# Fitting a minibinder to a pyridoxamine 5'-phosphate oxidase domain protein

How can one small protein cover greasy side chains while also satisfying exposed backbone and polar loops? That is the problem posed by this site on a pyridoxamine 5'-phosphate oxidase N-terminal domain-containing protein. An 82-residue minibinder meets it with a strand, a loop and helices.

Target sequence: MAKMSKEVMDMFNDQSASKILATLDEKGTVNLAPKGTLSAIDEETIVFADIFGSKTNKNLEKTKKATALSFKFPPAGYQVKGTFQGFQTSGPLFDQFAKNVKEKMKLDVKGVGTIKVEEVFTVNPRDAAKK

Starting binder: GIYIDLDDLDDMAFSPKYSKEFKKAMFDAIKKNKDFFKKEYGVTFNIDESKNISITLDDGIEDINAMIALAMLINLARKQLQ

This is the structural model for those sequences.
């Protein structure tokens, strides 16, 4: 299992980066959700806030598969793939994260989701743009 | 297809102060940049009658292009709100 380097963690913790969470349903259909709260708390763990509850949550509970992208312009970014570990609704991680989100976004957090990082990729938009 | 869940957006720009304006900025950016997304990434954003967004990929284009294109769309929408 790969771990995130400091550069990868810094990209996920950069608030100017665009953050996307991809999930799969049981049929393999991809759902994308912009998740600005995606953050790295250590070399193996991505966290995000559950604020609105949605199809993303259903997919995560059913299939456990998660892919996160953090991407900046000029184009550079990282993709991580891993396994959803569940939502926390109390405890130190929840309290700290919920406080930060409330202060910065003025939103209440229902839960904090965690993803155990298993793979890390550098994203090159030049290769993605080719036909 | 690939679906985008606009009801599950927790971007920093989606605070209560900006959420309606951010969604409008995303729709505007989709319309303005349609040819760019198709030409450069093989990505078409589709907006249905209920204001749901989905993505169609050209043949041979991988899911990562959809994620990159959505990241670009968010960046464009953020710049519009500044």
């Amino acid at each position: 299992m790969a771990k995130m380097s400091k550069e990868v963690m810094d990209m996920f913790n950069d608030q100017s980066a665009s953050k996307i969470l991809a999930t799969l349903d049981e049929k393999g259909t991809v759902n994308l959700a912009p998740k600005g709260t995606l953050s790295a708390i250590d070399e193996e763990t991505i966290v995000f806030a559950d604020i609105f509850g949605s199809k993303t949550n259903k997919n995560l509970e059913k299939t456990k598969k998660a892919t996160a992208l953090s991407f900046k312009f000029p184009p550079a970014g990282y993709q991580v793939k891993g396994t959803f570990q569940g939502f926390q609704t109390s405890g130190p991680l929840f309290d700290q994260f919920a406080k930060n989100v409330k202060e910065k976004m003025k939103l209440d957090v229902k839960g904090v989701g965690t993803i155990k990082v298993e793979e890390v990729f550098t994203v090159n938009p030049r290769d993605a743009a080719k036909k | 297809g690939i679906y985008i869940d606009l009801d599950d957006l927790d971007d920093m720009a989606f605070s209560p102060k900006y959420s309606k304006e951010f969604k409008k900025a995303m729709f505007d950016a989709i319309k303005k940049n349609k040819d760019f997304f198709k030409k450069e990434y093989g990505v078409t954003f589709n907006i249905d009658e209920s204001k749901n967004i989905s993505i169609t990929l050209d043949d041979g284009i991988e899911d990562i292009n959809a994620m990159i294109a959505l990241a670009m769309l968010i960046n464009l929408a953020r710049k519009q709100l500044q």

Nothing here is measured: structures and binding outcomes alike are computed predictions. Each variant adds mutations to the best binder so far, called the template.

## 1. Met67Arg/Leu70Trp

Does Met67Arg/Leu70Trp gain or lose affinity? It is predicted to lose a great deal. In the binder's second helix, Met67 rests against target Ile20, Ala22, Thr67 and Leu69, and Leu70 against target Ile20, Leu32 and Pro34. The variant cannot be placed reliably, perhaps because charge and bulk fit this hydrophobic patch poorly.

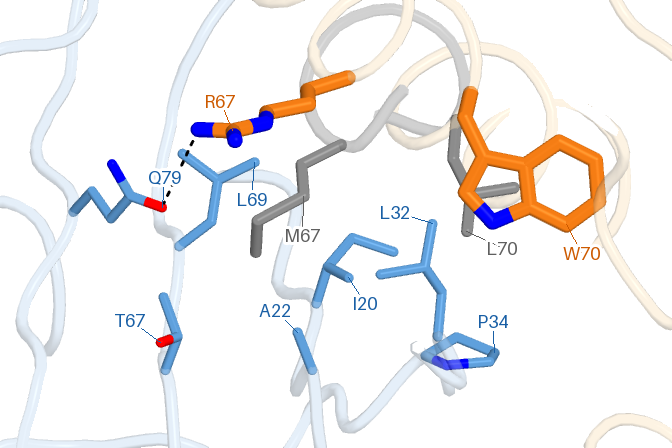
Met67Arg/Leu70Trp near target Ile20, Leu32 and Leu69, with old side chains gray, new ones orange and target residues blue. Dashes in these pictures mark polar contacts in a single prediction; some don't hold up in repeat predictions, and the text doesn't count them.

## 2. Tyr3Ile/Leu9Tyr/Met12Ser

Is Tyr3Ile/Leu9Tyr/Met12Ser worth making? Not for binding; no change is expected. Ile3 keeps the strand's backbone hydrogen bonds to target Val30 and Leu32. In the loop, position 12 leaves target Lys104 and Met105, and position 9 leaves target Pro34, where binder Leu6 steps in and may compensate. The template stays.

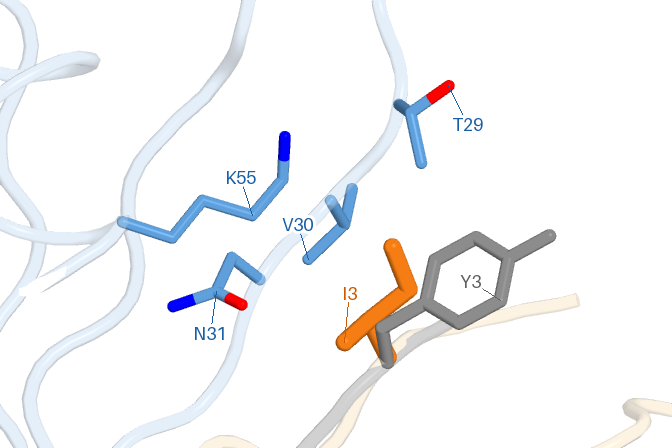
Tyr3Ile beside target Thr29, Val30 and Asn31.

## 3. Tyr3Leu/Pro16Phe

How should Tyr3Leu/Pro16Phe rank against the template? Level in predicted binding, so it is not kept. Position 16 loses target Leu107, and Leu3 drops its backbone pairing. The strand appears to slide to a comparable fit, with binder Ile4 replacing Ile2 against target Val30 and Leu32.

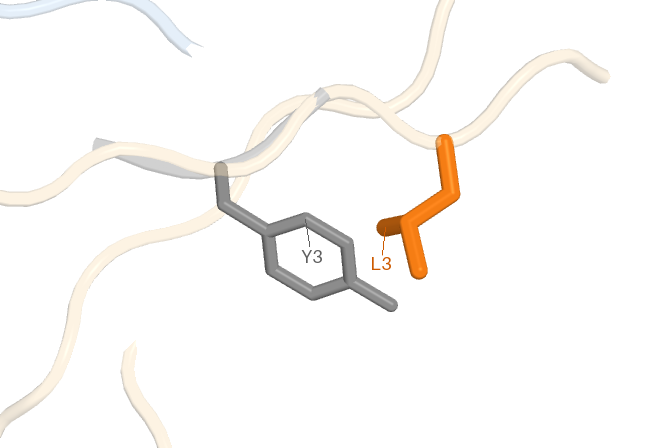
Tyr3Leu, with the old binder overlaid on the new pose and no target residue near enough to draw.

## 4. Asp10Glu/Met67Val/Arg78Ile

Would Asp10Glu/Met67Val/Arg78Ile make a poorer binder? Yes, a far poorer one, as modelled. Asp10 hydrogen-bonds to target Pro34, Gly36 and Thr37, whereas the longer glutamate lies against target Phe52. Val67 no longer reaches target Ala22 or Thr67, and Ile78 loses arginine's bonds to the backbone of target Ser16 and Ala17. Any of these could contribute.

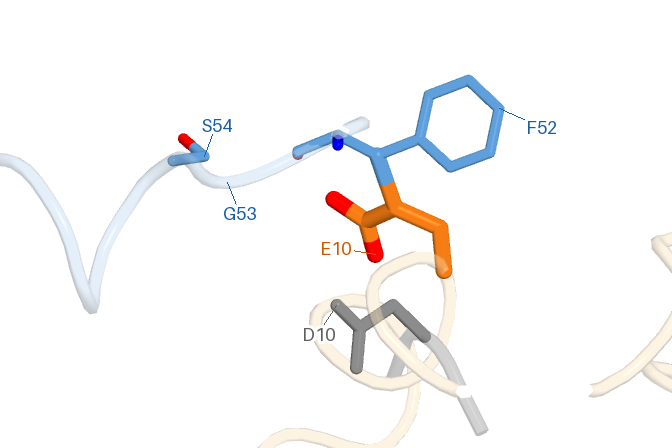
Asp10Glu near target Phe52, Gly53 and Ser54, with the old binder overlaid on the new pose.

## 5. Asp11Glu/Ile64Thr/Ile68Gln

Does affinity rise or fall with Asp11Glu/Ile64Thr/Ile68Gln? It is predicted to fall. Glu11 gains a hydrogen bond to target Gly36, and Thr64 one to target Gln79. However, two isoleucines that covered target Val123 become polar, and binder Asn65 loses target Ala128. The new bonds may not repay the lost hydrophobic cover.

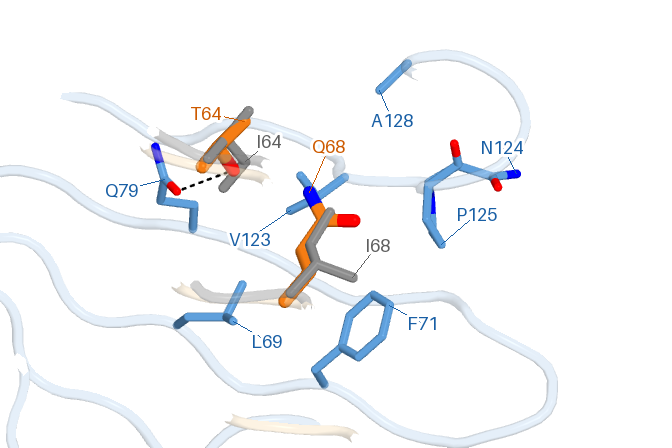
Ile68Gln and Ile64Thr near target Phe71, Gln79 and Val123.

## 6. Ile64Gln/Arg78Gln

Would Ile64Gln/Arg78Gln pay off? Probably not; binding is predicted to weaken. Gln64 only grazes target Val123, where isoleucine sat snugly. Gln78, shorter than arginine and uncharged, gives up the bonds to target Ser16 and Ala17.

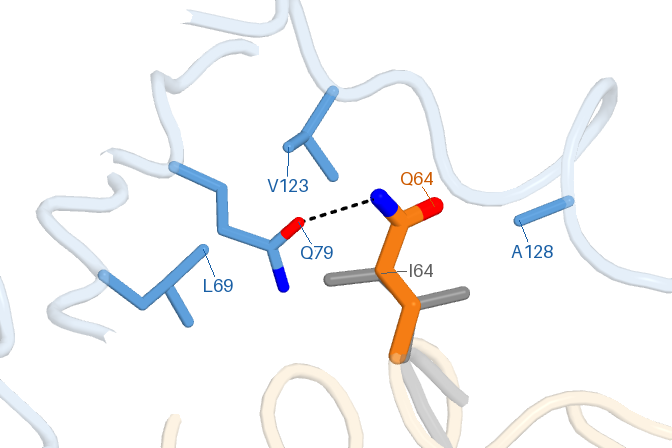
Ile64Gln near target Gln79 and Val123.

## 7. Met12Arg/Leu70Lys

Where does Met12Arg/Leu70Lys rank? Far below the template in predicted binding. No dependable bound arrangement emerges, so the reasons are inferred. Arg12 brings positive charge toward target Lys104, while Lys70 would bury a charge where leucine meets target Ile20 and Leu32.

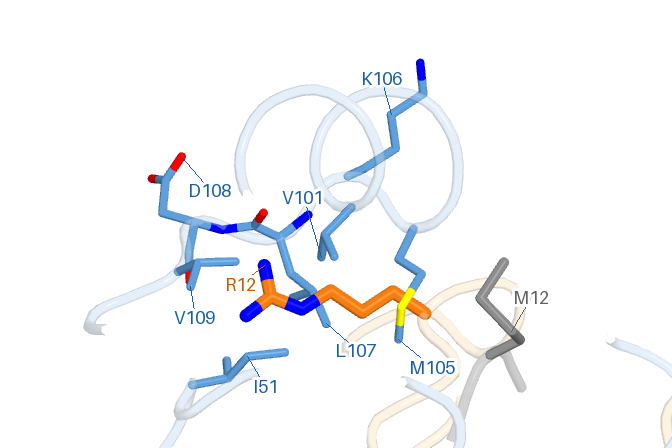
Met12Arg near target Met105, Lys106 and Leu107, with the variant overlaid on the earlier pose.

## 8. Asp10Thr/Ile74Phe/Asn75Ala

With Asp10Thr/Ile74Phe/Asn75Ala, would binding suffer? Yes, it is expected to. Phe74 adds contact with target Ile20, but Ala75 loses target Phe73. Thr10, like glutamate earlier, abandons the hydrogen bonds to target Pro34, Gly36 and Thr37, suggesting that this loop is particular about shape.

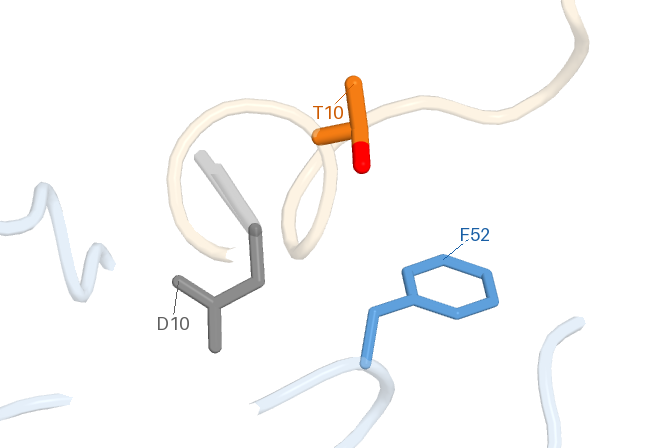
Asp10Thr near target Phe52, with the old binder overlaid on the new pose.

## 9. Met12Gly/Asn75His

Does Met12Gly/Asn75His gain or lose affinity? It gains predicted affinity and becomes the template. Gly12 sheds methionine's packing against target Lys104 and Met105, while His75 keeps contact with target Phe73. Elsewhere, binder Gly1 and Asp5 gain hydrogen bonds to target Val30 and Asn31, respectively. Glycine may let the loop settle, or histidine's ring may suit its aromatic neighbor; the effects cannot be separated.

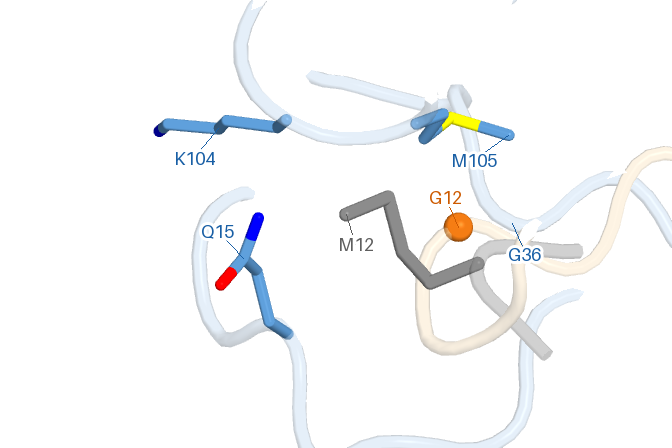
Met12Gly near target Gly36, Lys104 and Met105.

## 10. Asp10Ser/Ala66Lys/Met72Arg

Is Asp10Ser/Ala66Lys/Met72Arg worthwhile? Probably not; predicted binding drops sharply. Ser10 retains backbone pairing with target Pro34 and Gly36 but loses aspartate's packing and its bond to target Thr37. Lys66 and Arg72 place charges beside target Leu32 and Phe73, which may add to the cost.

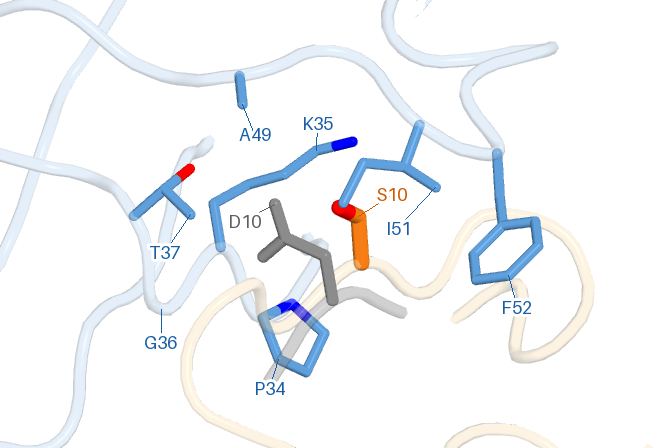
Asp10Ser beside target Pro34, Lys35, Gly36 and Thr37.

## 11. Ile4Tyr/Tyr41Val/Ile68Val

How does Ile4Tyr/Tyr41Val/Ile68Val compare with the template? Its computed binding ranks far below. Tyr4 presses against target Leu32 and Pro34, but binder Asp5 loses its bonds to target Asn31 and Leu32, as though the ring disturbs the strand. The smaller Val68 trades target Val123 and Pro125 for Ala128. Binder position 41 remains marginal.

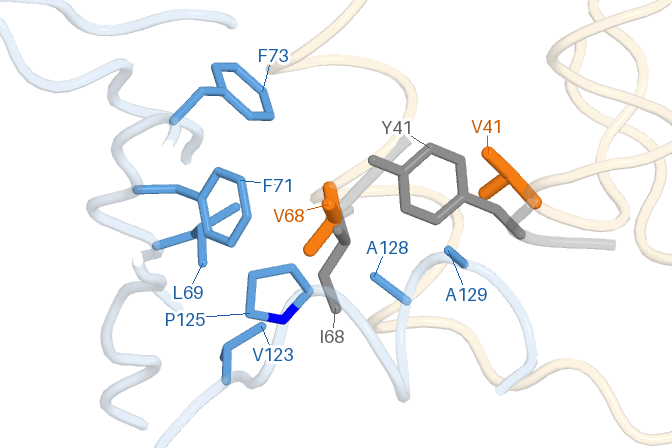
Ile68Val and Tyr41Val near target Phe71, Val123 and Pro125.

## 12. Ser15Thr/Leu70Arg/Ala71Ser

Would Ser15Thr/Leu70Arg/Ala71Ser weaken the binder? Yes, severely, by prediction. Again a variant lacking Leu70 yields no trustworthy complex. Arginine seems ill suited to target Ile20 and Leu32, though Ser71 also adds polarity where alanine meets target Phe71 and Phe73. The original Ser15 only brushes target Met105.

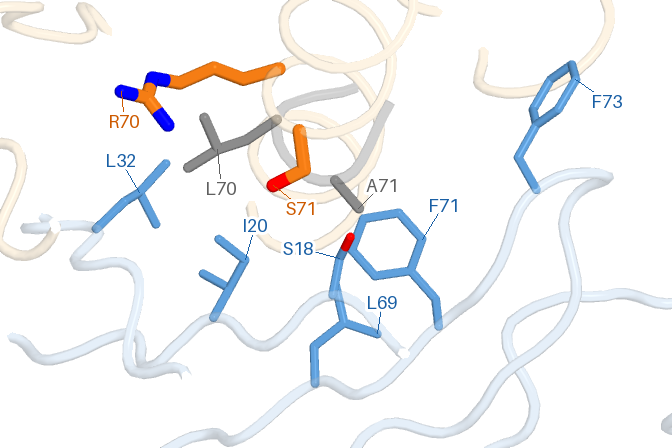
Ala71Ser and Leu70Arg near target Ile20, Leu32 and Phe71.

## 13. Gly60Tyr/Ile68Leu/Ala71Asn

Is affinity gained or lost with Gly60Tyr/Ile68Leu/Ala71Asn? A large loss is predicted. Leu68 keeps isoleucine's partners, and Tyr60 hardly reaches target Lys131. Asn71 lies against target Ser18 and Ile20, losing alanine's backbone hydrogen bond to that serine and its packing with target Phe71 and Phe73. Space there may be tight.

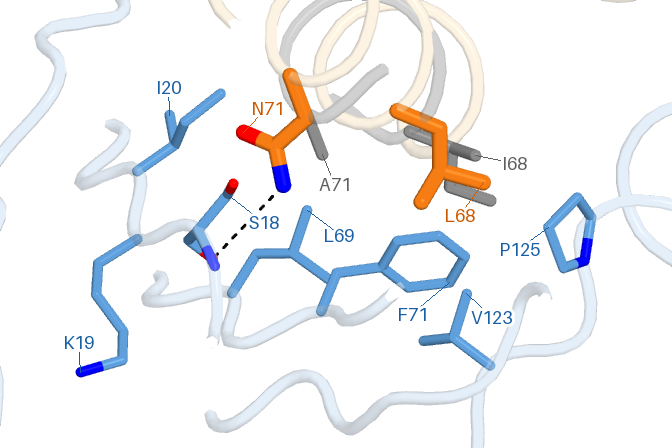
Ile68Leu and Ala71Asn near target Ser18, Ile20 and Phe71.

## 14. Pro16Phe/Glu40Phe/Ile64Leu

Is there a case for Pro16Phe/Glu40Phe/Ile64Leu? Probably not; binding is expected to decline. Phe40 makes new contact with target Ala129 and Lys130, but Phe16 loses target Lys106 and Leu107, and Leu64 keeps target Val123 without Gln79. The added contact apparently fails to cover the losses.

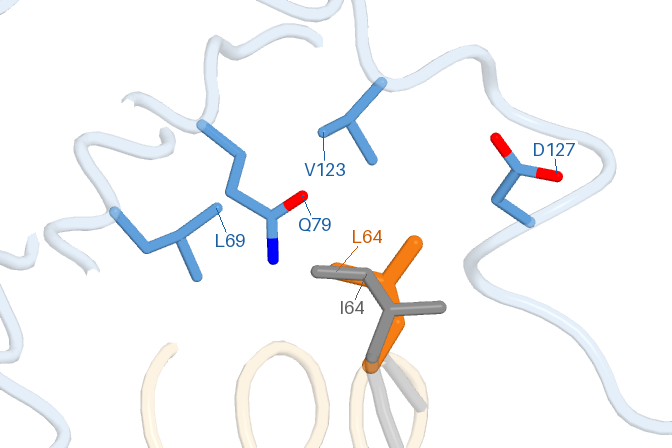
Ile64Leu near target Leu69, Gln79 and Val123.

## 15. Ile68Tyr/Ala71Val

Where should Ile68Tyr/Ala71Val be placed? Far below the template in modelled binding. Tyr68 leaves target Phe71 and extends toward target Asn124 and Ala128. Val71 adds target Ile20 but loses the backbone hydrogen bond to target Ser18. The larger side chains may prop the helix out of position.

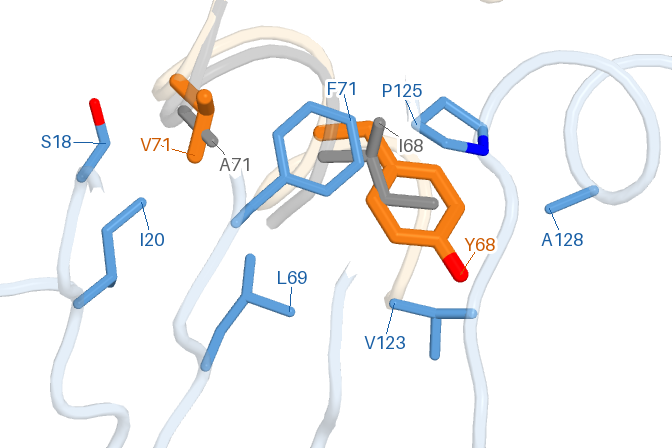
Ala71Val and Ile68Tyr near target Ser18, Phe71 and Val123.

## 16. Asp5Glu/Arg78Ser

If Asp5Glu/Arg78Ser were present, would the binder be poorer? Yes, according to the prediction. Glu5 exchanges target Asn31 for bonds to the backbone of target Ser54, Lys55 and Thr56, while binder Gly1 unpairs from target Val30. Ser78 loses target Ser16 and Ala17, presumably for lack of reach.

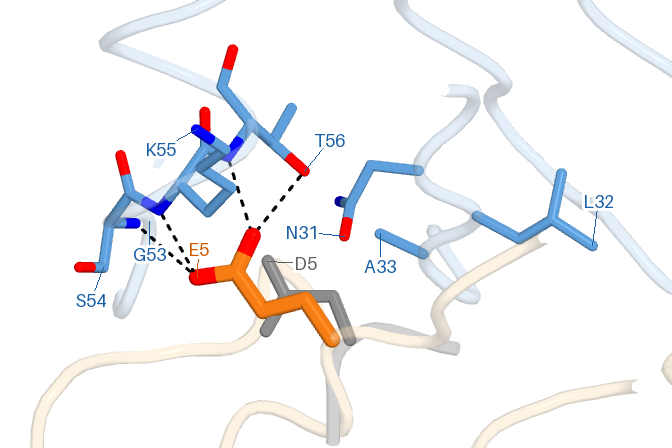
Asp5Glu near target Asn31, Ser54, Lys55 and Thr56.

## 17. Tyr3Ile/Asp5Tyr/Gly12Leu

Does Tyr3Ile/Asp5Tyr/Gly12Leu raise or lower affinity? It lowers predicted affinity. The strand appears to slip: Ile3 disengages, and Tyr5 takes over its pairing with target Val30 while losing target Asn31. Leu12 meets target Pro34. Because Ile3 pairs normally in variant 2, the other mutations are likelier causes.

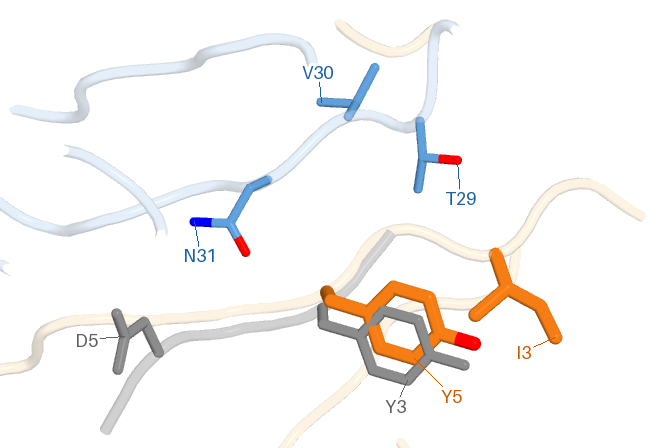
Asp5Tyr and Tyr3Ile near target Thr29, Val30 and Asn31, with the old binder overlaid on the new pose.

## 18. Ile4Val/Leu9Met/Phe14Ser

Is Ile4Val/Leu9Met/Phe14Ser worth making? Probably, yes; a gain in binding is predicted, and it becomes the template. Met9 preserves packing with target Pro34, while Val4 skims target Leu32 and Ser14 skims target Lys104 and Met105. Binder Asp8 gains a backbone hydrogen bond to target Lys35, but binder Asp5 loses its bond to target Thr56. These small shifts do not clearly explain the gain.

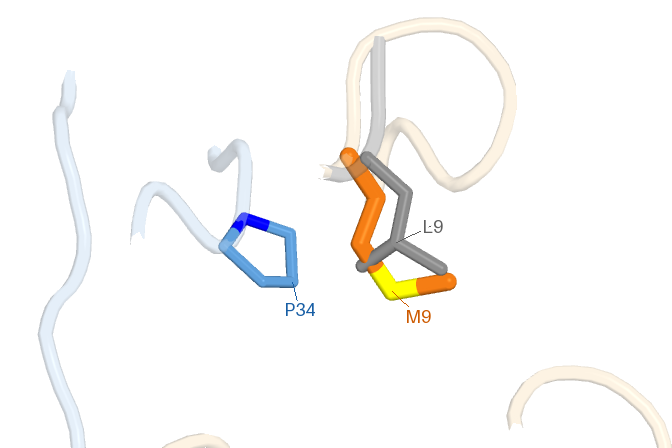
Leu9Met beside target Pro34.

## What this target wants

The best design is variant 18, which carries Ile4Val/Leu9Met/Met12Gly/Phe14Ser/Asn75His and is predicted to bind far better than the start.

Final binder: GIYVDLDDMDDGASSPKYSKEFKKAMFDAIKKNKDFFKKEYGVTFNIDESKNISITLDDGIEDINAMIALAMLIHLARKQLQ

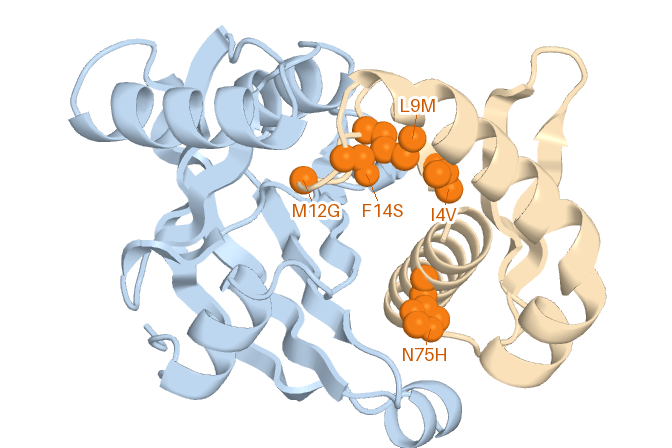
The final complex, with the target pale blue, the binder pale orange and side chains that differ from the start as orange spheres.

Since mutations always come in groups, each position's preference is an inference. The predictions favor a closely fitted hydrophobic face on the binder's second helix: Met67 and Leu70 over target Ile20 and Leu32, branched Ile64 and Ile68 over target Val123, and tiny Ala71 beside target Ser18 and Phe71. Farther along, they favor His75 against target Phe73 and a long hydrogen-bond donor, Arg78, reaching the backbone of target Ser16 and Ala17.

They also favor a binder strand paired with target Val30 and Leu32, and short carboxylates: Asp5 at target Asn31 and Asp10 at target Gly36 and Thr37. Binder Asp8 forms a salt bridge with target Lys35, though its value is untested. Binder positions 3, 9 and 12 allow more variety.

The changes to avoid, by these predictions, are charge or extra bulk in the middle of the helix face, replacement of Asp10, and shortening of Arg78, even when new contacts appear elsewhere.